The target is a CRISPR-associated protein from a Parabacteroides species.

Target sequence: MKEFNKSPMIEKLLINLSNHPSPLWSKEQKSSASRYGEIIDIPFPPIDAGGDETYISQLADEYESRILEQAEQKDITVHLMGEQTFCFALLSRLLNKDIPCIASTTERICKDLGEGRREMVFQFKRFREYKF

Starting nanobody binder, numbered sequentially along the chain: QVQLVESGGGLAQAGGSLRLSCAASGRTISTWVVAWFRQPPGKEREFVAAGGRSKRATYYADSVKGRFTISRDNAKNTVYLQMNSLKPEDTAVYYCAADEGGYSVNVDELQYWGQGTQVTVSS

The predicted pose of the binder on its target:
Amino acid sequence: MKEFNKSPMIEKLLINLSNHPSPLWSKEQKSSASRYGEIIDIPFPPIDAGGDETYISQLADEYESRILEQAEQKDITVHLMGEQTFCFALLSRLLNKDIPCIASTTERICKDLGEGRREMVFQFKRFREYKF
Amino acid sequence: QVQLVESGGGLAQAGGSLRLSCAASGRTISTWVVAWFRQPPGKEREFVAAGGRSKRATYYADSVKGRFTISRDNAKNTVYLQMNSLKPEDTAVYYCAADEGGYSVNVDELQYWGQGTQVTVSS
């Protein structure tokens, strides 16, 4: 019998903190995301344009806490895209705690619709890691 | 195809330390679940430690908690097991295993396994 003492099941999560909820992701993006685990959406907060650095810092603290609560004892990756100053503050916190963070890239594709018409679409290309 | 090759085993005295390495080739395993198992003489293979990409997803058998540390160096595509405060009961063949995974990974059913490295701890 090759039975081990109670080996763990490792649950993998992808936390999507962006303005693009995962049900709206393309088939390609959803397929590419599966290696990061089950997708959990945290809605991206509206960022008050009048808020100062203290406001941003407090919001980043709040969302760090939300992320840690969702991901207790799990293998998490955070997909983070949105307003630059909030994302930078939150990213700094997450990477300092060795929580991997990724963003989506898109490719601009020009489709010829015929009769002199063209459509510009943005298609998901890949996930890319935030690294120092 | 992925190949895992363990090294760093050998003879140690009780209370001593060893660091095992598991070098992966063929594919990058930086996002993979990785684990260490051991098979003591005359006993079944048993779980030692496992980890995901995030350091928060790190698990240890009760018998090694506080003494052993799993880690990785993604630039070298290598997984480590730091073994401190060694005991004679730690004598075993140590195996590295890994799996790319999906939503959840059963550590008992990892896809790729190394051939093992012998660790012998004497008093």
């Amino acid at each position: 019998m090759k039975e081990f003492n109670k080996s763990p099941m490792i649950e993998k999560l992808l936390i999507n903190l962006s303005n693009h909820p995962s049900p709206l992701w393309s088939k390609e993006q959803k397929s590419s995301a599966s290696r990061y685990g089950e997708i959990i959406d945290i809605p991206f907060p509206p960022i008050d344009a009048g808020g100062d650095e203290t406001y941003i810092s407090q919001l980043a603290d709040e969302y760090e806490s939300r992320i840690l609560e969702q991901a207790e004892q799990k293998d998490i990756t955070v997909h983070l895209m949105g307003e630059q100053t909030f994302c930078f503050a939150l990213l700094s916190r997450l990477l300092n705690k060795d929580i991997p963070c990724i963003a989506s890239t898109t490719e601009r594709i020009c489709k010829d619709l015929g009769e002199g018409r063209r459509e510009m679409v943005f298609q998901f290309k890949r996930f890319r890691e935030y690294k120092f | 195809q992925v190949q895992l090759v363990e090294s760093g085993g050998g003879l140690a005295q009780a209370g001593g330390s060893l660091r095992l390495s598991c070098a992966a080739s063929g594919r990058t395993i930086s996002t993979w679940v990785v684990a260490w198992f051991r098979q003591p003489p005359g006993k079944e293979r048993e779980f030692v430690a496992a980890g995901g990409r995030s350091k928060r997803a790190t698990y240890y058998a009760d018998s090694v908690k506080g003494r052993f540390t799993i880690s990785r160096d993604n630039a070298k595509n290598t997984v480590y097991l730091q073994m401190n405060s060694l005991k004679p009961e730690d004598t075993a063949v140590y195996y590295c295993a890994a799996d790319e995974g999906g939503y959840s990974v059963n550590v008992d059913e990892l896809q790729y396994w190394g051939q093992g490295t012998q660790v012998t701890v004497s008093s």

All structures and binding effects described here were computed, and none was measured.

Trial 1 combined T31D in the binder's CDR1 with A57L and Y59L in CDR2, and the modelled interaction got weaker. In the starting design, T31 had a backbone hydrogen bond to target K12, A57 rested against target D75, and Y59 lay on target P8 and I10 while hydrogen-bonding to the Q73 backbone. Leucine cannot make that tyrosine bond, but the variant had no reliable pose to show which swap mattered. The starting design remained the incumbent, the best so far.

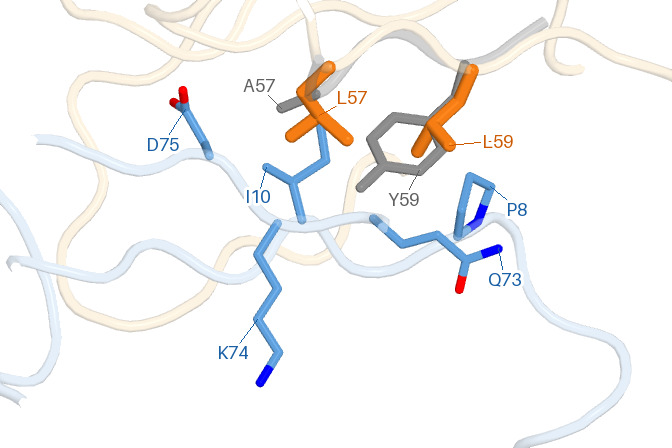
Y59L and A57L near target P8, I10, Q73 and D75, with old side chains gray, new ones orange and target residues blue. These views use one predicted model apiece and draw its polar contacts as dashes; a bond that most other predictions lack is treated as absent in the text.

Trial 2, V107P in CDR3, was predicted to bind far worse. V107 had nestled against target S7, P8 and I10, with a main-chain hydrogen bond to P8. Proline lacks an amide hydrogen and restricts the backbone, so it probably disrupted this pairing, although the variant could not be placed with confidence.

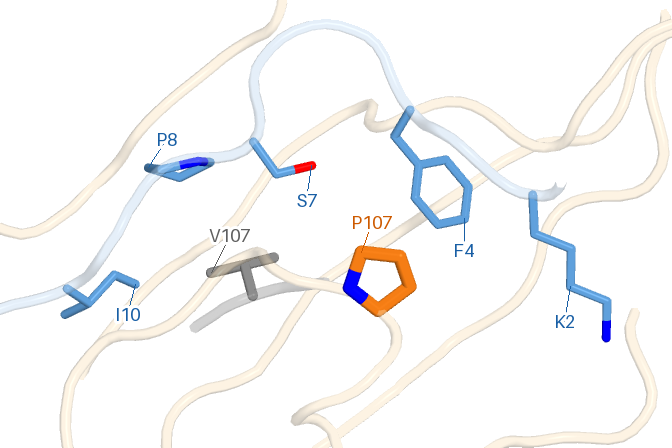
V107P laid onto the earlier design's pose, beside target S7, P8 and I10.

Trial 3 paired S54R in CDR2 with G102A in CDR3 and was computed to be favorable. Arginine kept serine's backbone hydrogen bond to target D75, added one to the K74 backbone, and lay along D75, I76 and P100. Where glycine had only grazed the target, A102 formed a main-chain bond with target G37. Binder K55 traded its salt bridge to target D98 for a backbone bond, and binder R56 left target L68 and I99. Either swap could have supplied the gain, and both entered the incumbent.

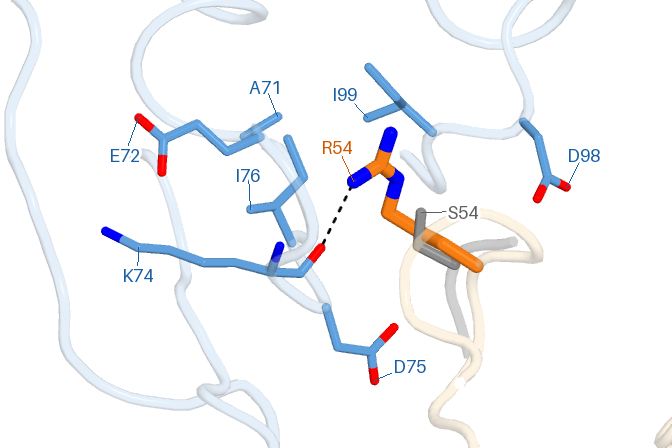
S54R with target K74, D75 and I76 among the surrounding residues.

With R54I and V107N in trial 4, the modelled interaction became much weaker, and no trustworthy pose emerged. Isoleucine could not reproduce the arginine side chain's hydrogen bonding near target K74, while asparagine put a polar amide where valine had met target P8 and I10. Either mismatch might have been responsible.

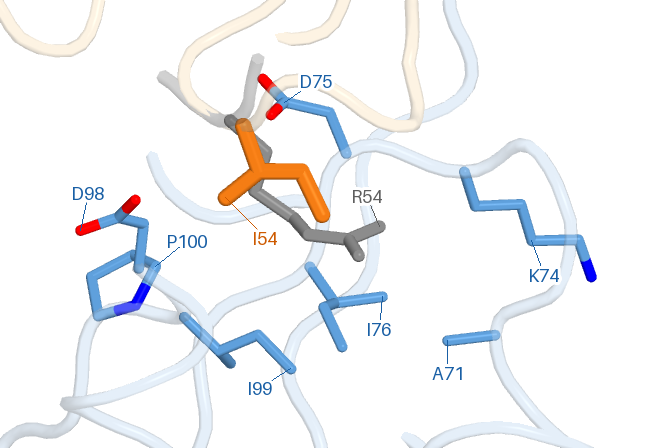
R54I near target K74, D75, I76 and P100.

Trial 5 made the single CDR3 swap S104M, which was expected to help. Serine had touched only target E11, whereas methionine reached both E11 and M9. These side chains project from the same face of a target strand, and a longer, flexible, nonpolar residue plausibly covered that face better. M104 was carried forward.

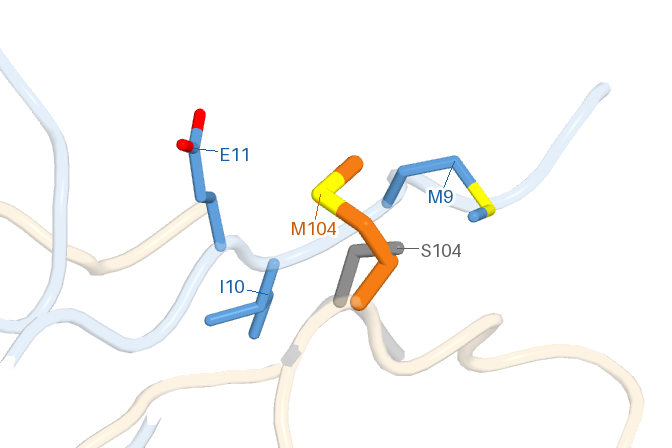
S104M beside target M9, I10 and E11.

Trial 6 introduced G52R, R53E and A102H, a combination computed to be highly unfavorable. Binder R53 had formed a salt bridge with target E129, hydrogen-bonded to T77 and D75, and leaned on P100, so glutamate risked turning attraction into repulsion. The other swaps added bulk where binder G52 skirted target I10 and D75 and where A102 bonded to target G37. Without a dependable pose, these causes could not be separated.

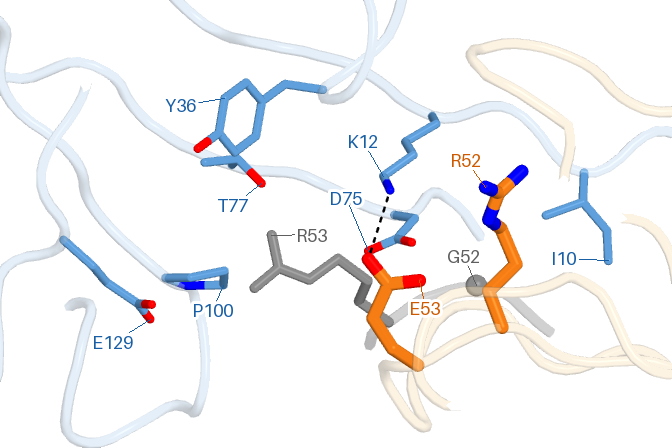
R53E and G52R near target I10, D75, T77, P100 and E129.

In trial 7, the CDR2 swap G51L was predicted to bind much worse. Glycine had only brushed target I10, and the variant's placement was uncertain. Leucine may have crowded the interface or disturbed the shape of the binder's loop.

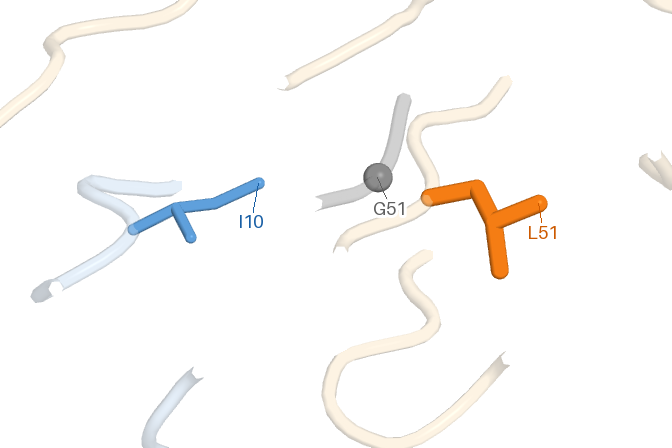
G51L next to target I10.

Trial 8 brought together S30D, R53Y and the reversion R54S, and the modelled interaction got stronger. Y53 kept the backbone bond to target D75, replaced the E129 salt bridge with a hydrogen bond, and set its ring against target Y36, T77 and P100. Tyrosine seemed suited to this mix of nonpolar surface and a carboxylate. S54 gave up arginine's contacts with target K74 and I76 but bonded to the D98 backbone, and binder R56 gained contact with target K97 and D98. D30, in CDR1, came only faintly within reach of target R35. Binder E100 and A102 lost their backbone bonds to target K12 and G37, respectively. All three swaps joined the incumbent, with their individual shares unresolved.

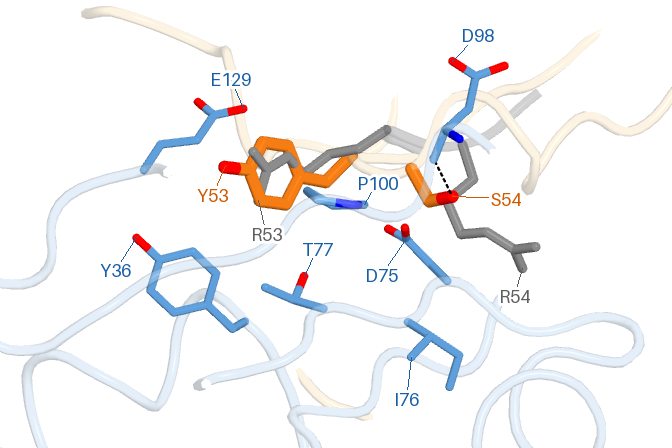
R53Y and R54S among target Y36, D75, T77, D98, P100 and E129.

Y59I, M104Y and N106W, tested together in trial 9, were expected to hurt. I59 still touched target I10 but lost P8 and the hydrogen bond to the Q73 backbone. Y104 met the same target residues as methionine, and W106 added target S7 to its M9 contact. However, binder F47 and V107 slipped off S7, and V107 also left I10. The larger CDR3 rings apparently did not make up for these losses.

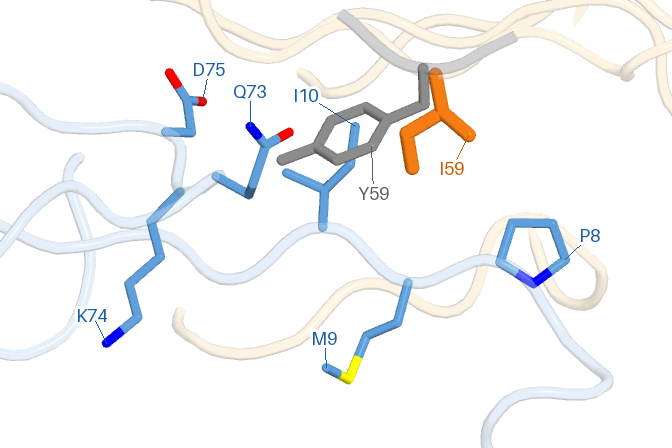
Y59I near target P8, I10 and Q73.

Trial 10, V33D with S54N, was computed to be strongly unfavorable and gave no credible pose. V33, in CDR1, had sat against target I10, where burying a carboxylate would probably be costly. Asparagine might also have disturbed serine's bonds to target D75 and D98, but its effect was not isolated.

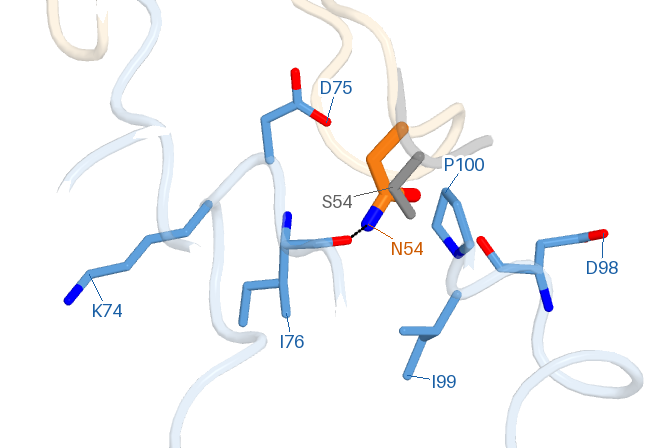
S54N near target D75, D98 and P100.

The lone swap Y53L in trial 11 made the modelled interaction weaker. Leucine retained target Y36, P100 and the backbone bond to D75, but lost the T77 contact and the hydrogen bond to E129. Binder R56 also drew away from target K97 and D98. Nonpolar bulk alone seemed insufficient here, which suggested that tyrosine's reach and hydroxyl both had value.

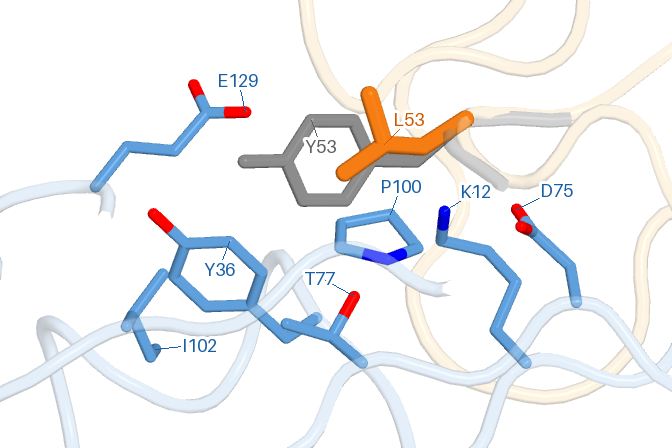
Y53L among target Y36, D75, T77, P100 and E129.

Trial 12 combined G52L and A57S and was predicted to bind far worse. L52 pressed against target I10 and D75, whereas glycine had scarcely met D75. S57 lost alanine's contact with D75 and only skimmed K74, while binder R56 lost target K97, D98 and I99. Filling the space at position 52 may have pushed the rest of CDR2 out of place, though the serine could also have contributed.

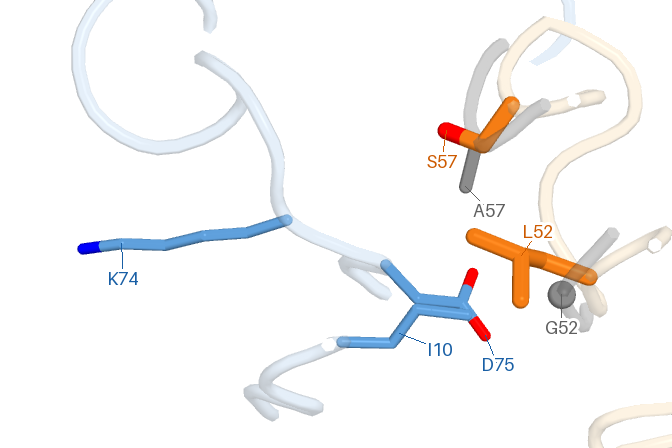
A57S and G52L beside target I10, K74 and D75.

G52P alone, in trial 13, was expected to hurt greatly. Proline also reached target I10 and D75, and binder A102 regained its bond to target G37, although binder R56 lost target D98. These mostly added contacts did not explain the outcome. Since every variant replacing G52 fared badly, the loop may depend on glycine's small size or backbone freedom.

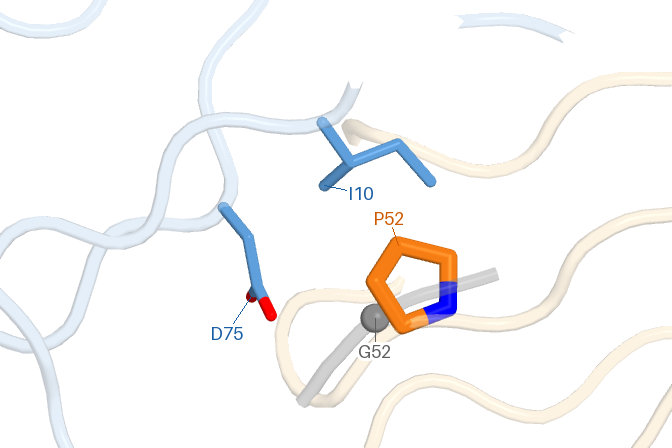
G52P next to target I10 and D75.

In trial 14, S54Y and N106Y made the modelled interaction much weaker. Y54 spread over target D75, I76, D98, I99 and P100 but lost serine's hydrogen bond to the D98 backbone. Y106 touched only target M9, as asparagine had. Binder K55 and R56 gained salt bridges to D98, while R56 lost target I99 and binder V107 lost target S7. The contacts gave no clear reason for so large a decline.

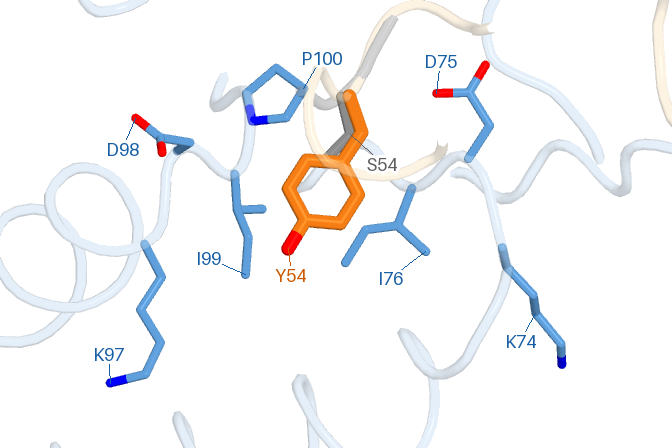
S54Y among target D75, I76, D98, I99 and P100.

Trial 15 tested Y53W, K55R and M104R, which together were computed to be unfavorable. Tryptophan covered the same target patch as tyrosine but touched E129 without hydrogen-bonding to it. R55 formed a salt bridge with target D98, and R104 formed one with target E11 while still touching M9. Binder R56 lost target K97 and D98. Salt bridges exposed to water often yield little, and these apparently did not offset the losses.

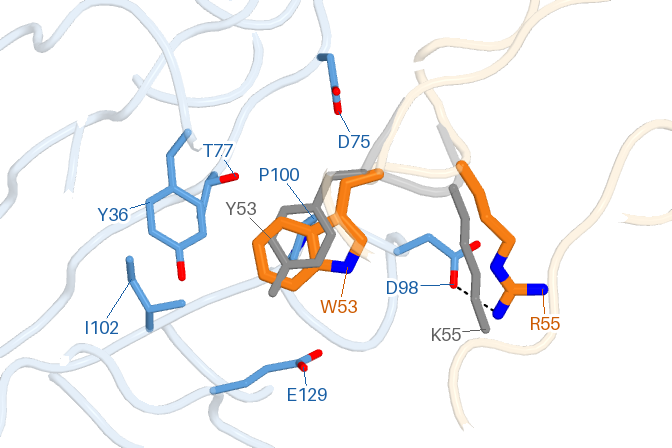
Y53W and K55R near target Y36, T77, D98, P100 and E129.

Trial 16, Y53D with R56K, was predicted to bind far worse. Aspartate kept target D75 and P100 but lost Y36, T77 and E129, and its charge probably suited the acidic surroundings poorly. K56 made only glancing contacts where arginine had lain against target K97, D98 and I99. Binder S54 also lost its hold on D98 and P100, so the change extended across CDR2.

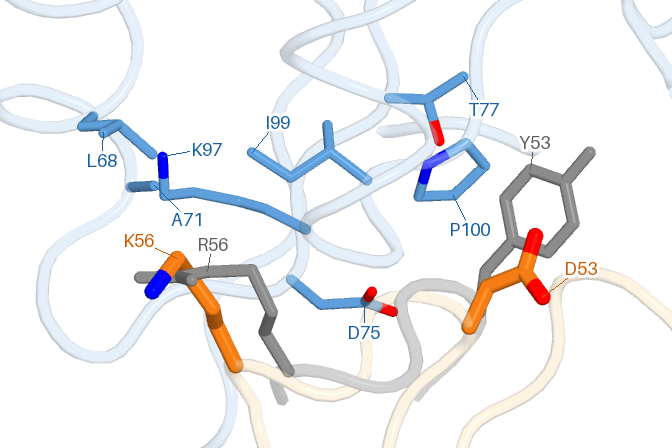
Y53D and R56K near target D75, T77, K97, I99 and P100.

A57D, the only swap in trial 17, was computed to be very unfavorable. Alanine had fitted against target D75, but aspartate lost that contact and merely grazed target A71 and K74, while binder R56 left target K97. Repulsion between the neighboring carboxylates was a likely cause.

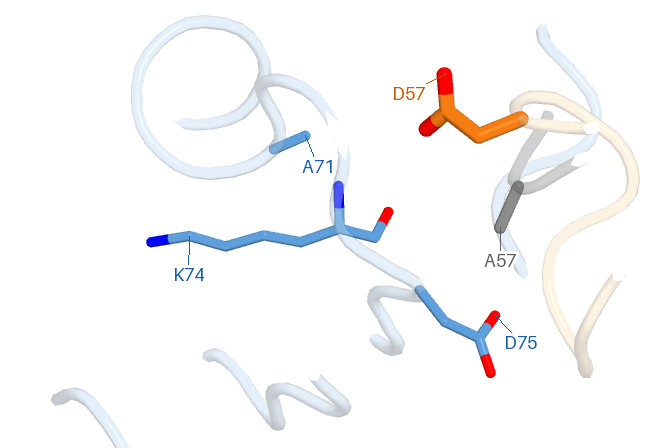
A57D beside target A71, K74 and D75.

The best design overall was the incumbent from trial 8. It differed from the start by S30D, R53Y, G102A and S104M, had a confidently modelled interface, and was predicted to bind far better.

Final sequence: QVQLVESGGGLAQAGGSLRLSCAASGRTIDTWVVAWFRQPPGKEREFVAAGGYSKRATYYADSVKGRFTISRDNAKNTVYLQMNSLKPEDTAVYYCAADEGAYMVNVDELQYWGQGTQVTVSS

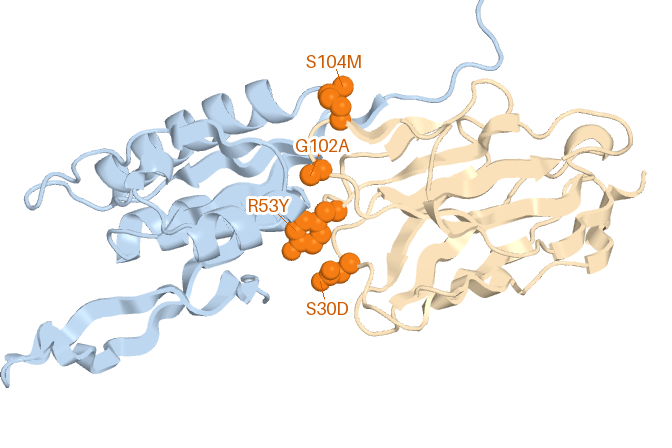
The whole final complex, with the target pale blue, the binder pale orange and side chains that differ from the start as orange spheres.

The predictions favored a binder whose CDR3 paired backbone to backbone with the target, through Y103, V105 and V107 bonding to target K12, I10 and P8. Methionine was preferred to serine at binder position 104, over target M9 and E11. Binder V33, F47, Y59 and V107 supplied nonpolar surface around target P8 and I10, with Y59 also bonding to the Q73 backbone. In CDR2, the favored arrangement had tyrosine at 53, covering target Y36, T77 and P100 and reaching E129 with its hydroxyl. Beside it, S54 bonded to target D75 and D98, and R56 lay along target K97 to I99. Small residues suited binder positions 51, 52 and 57: glycine, glycine and alanine.

The clearest predicted liabilities were proline at 52 or 107, leucine at 51 or 53, and aspartate at 57. Acids at 33 or 53 and large rings at 54 or 106 were also suspect, though tested only alongside other swaps. Extra contacts and salt bridges did not by themselves signal stronger predicted binding.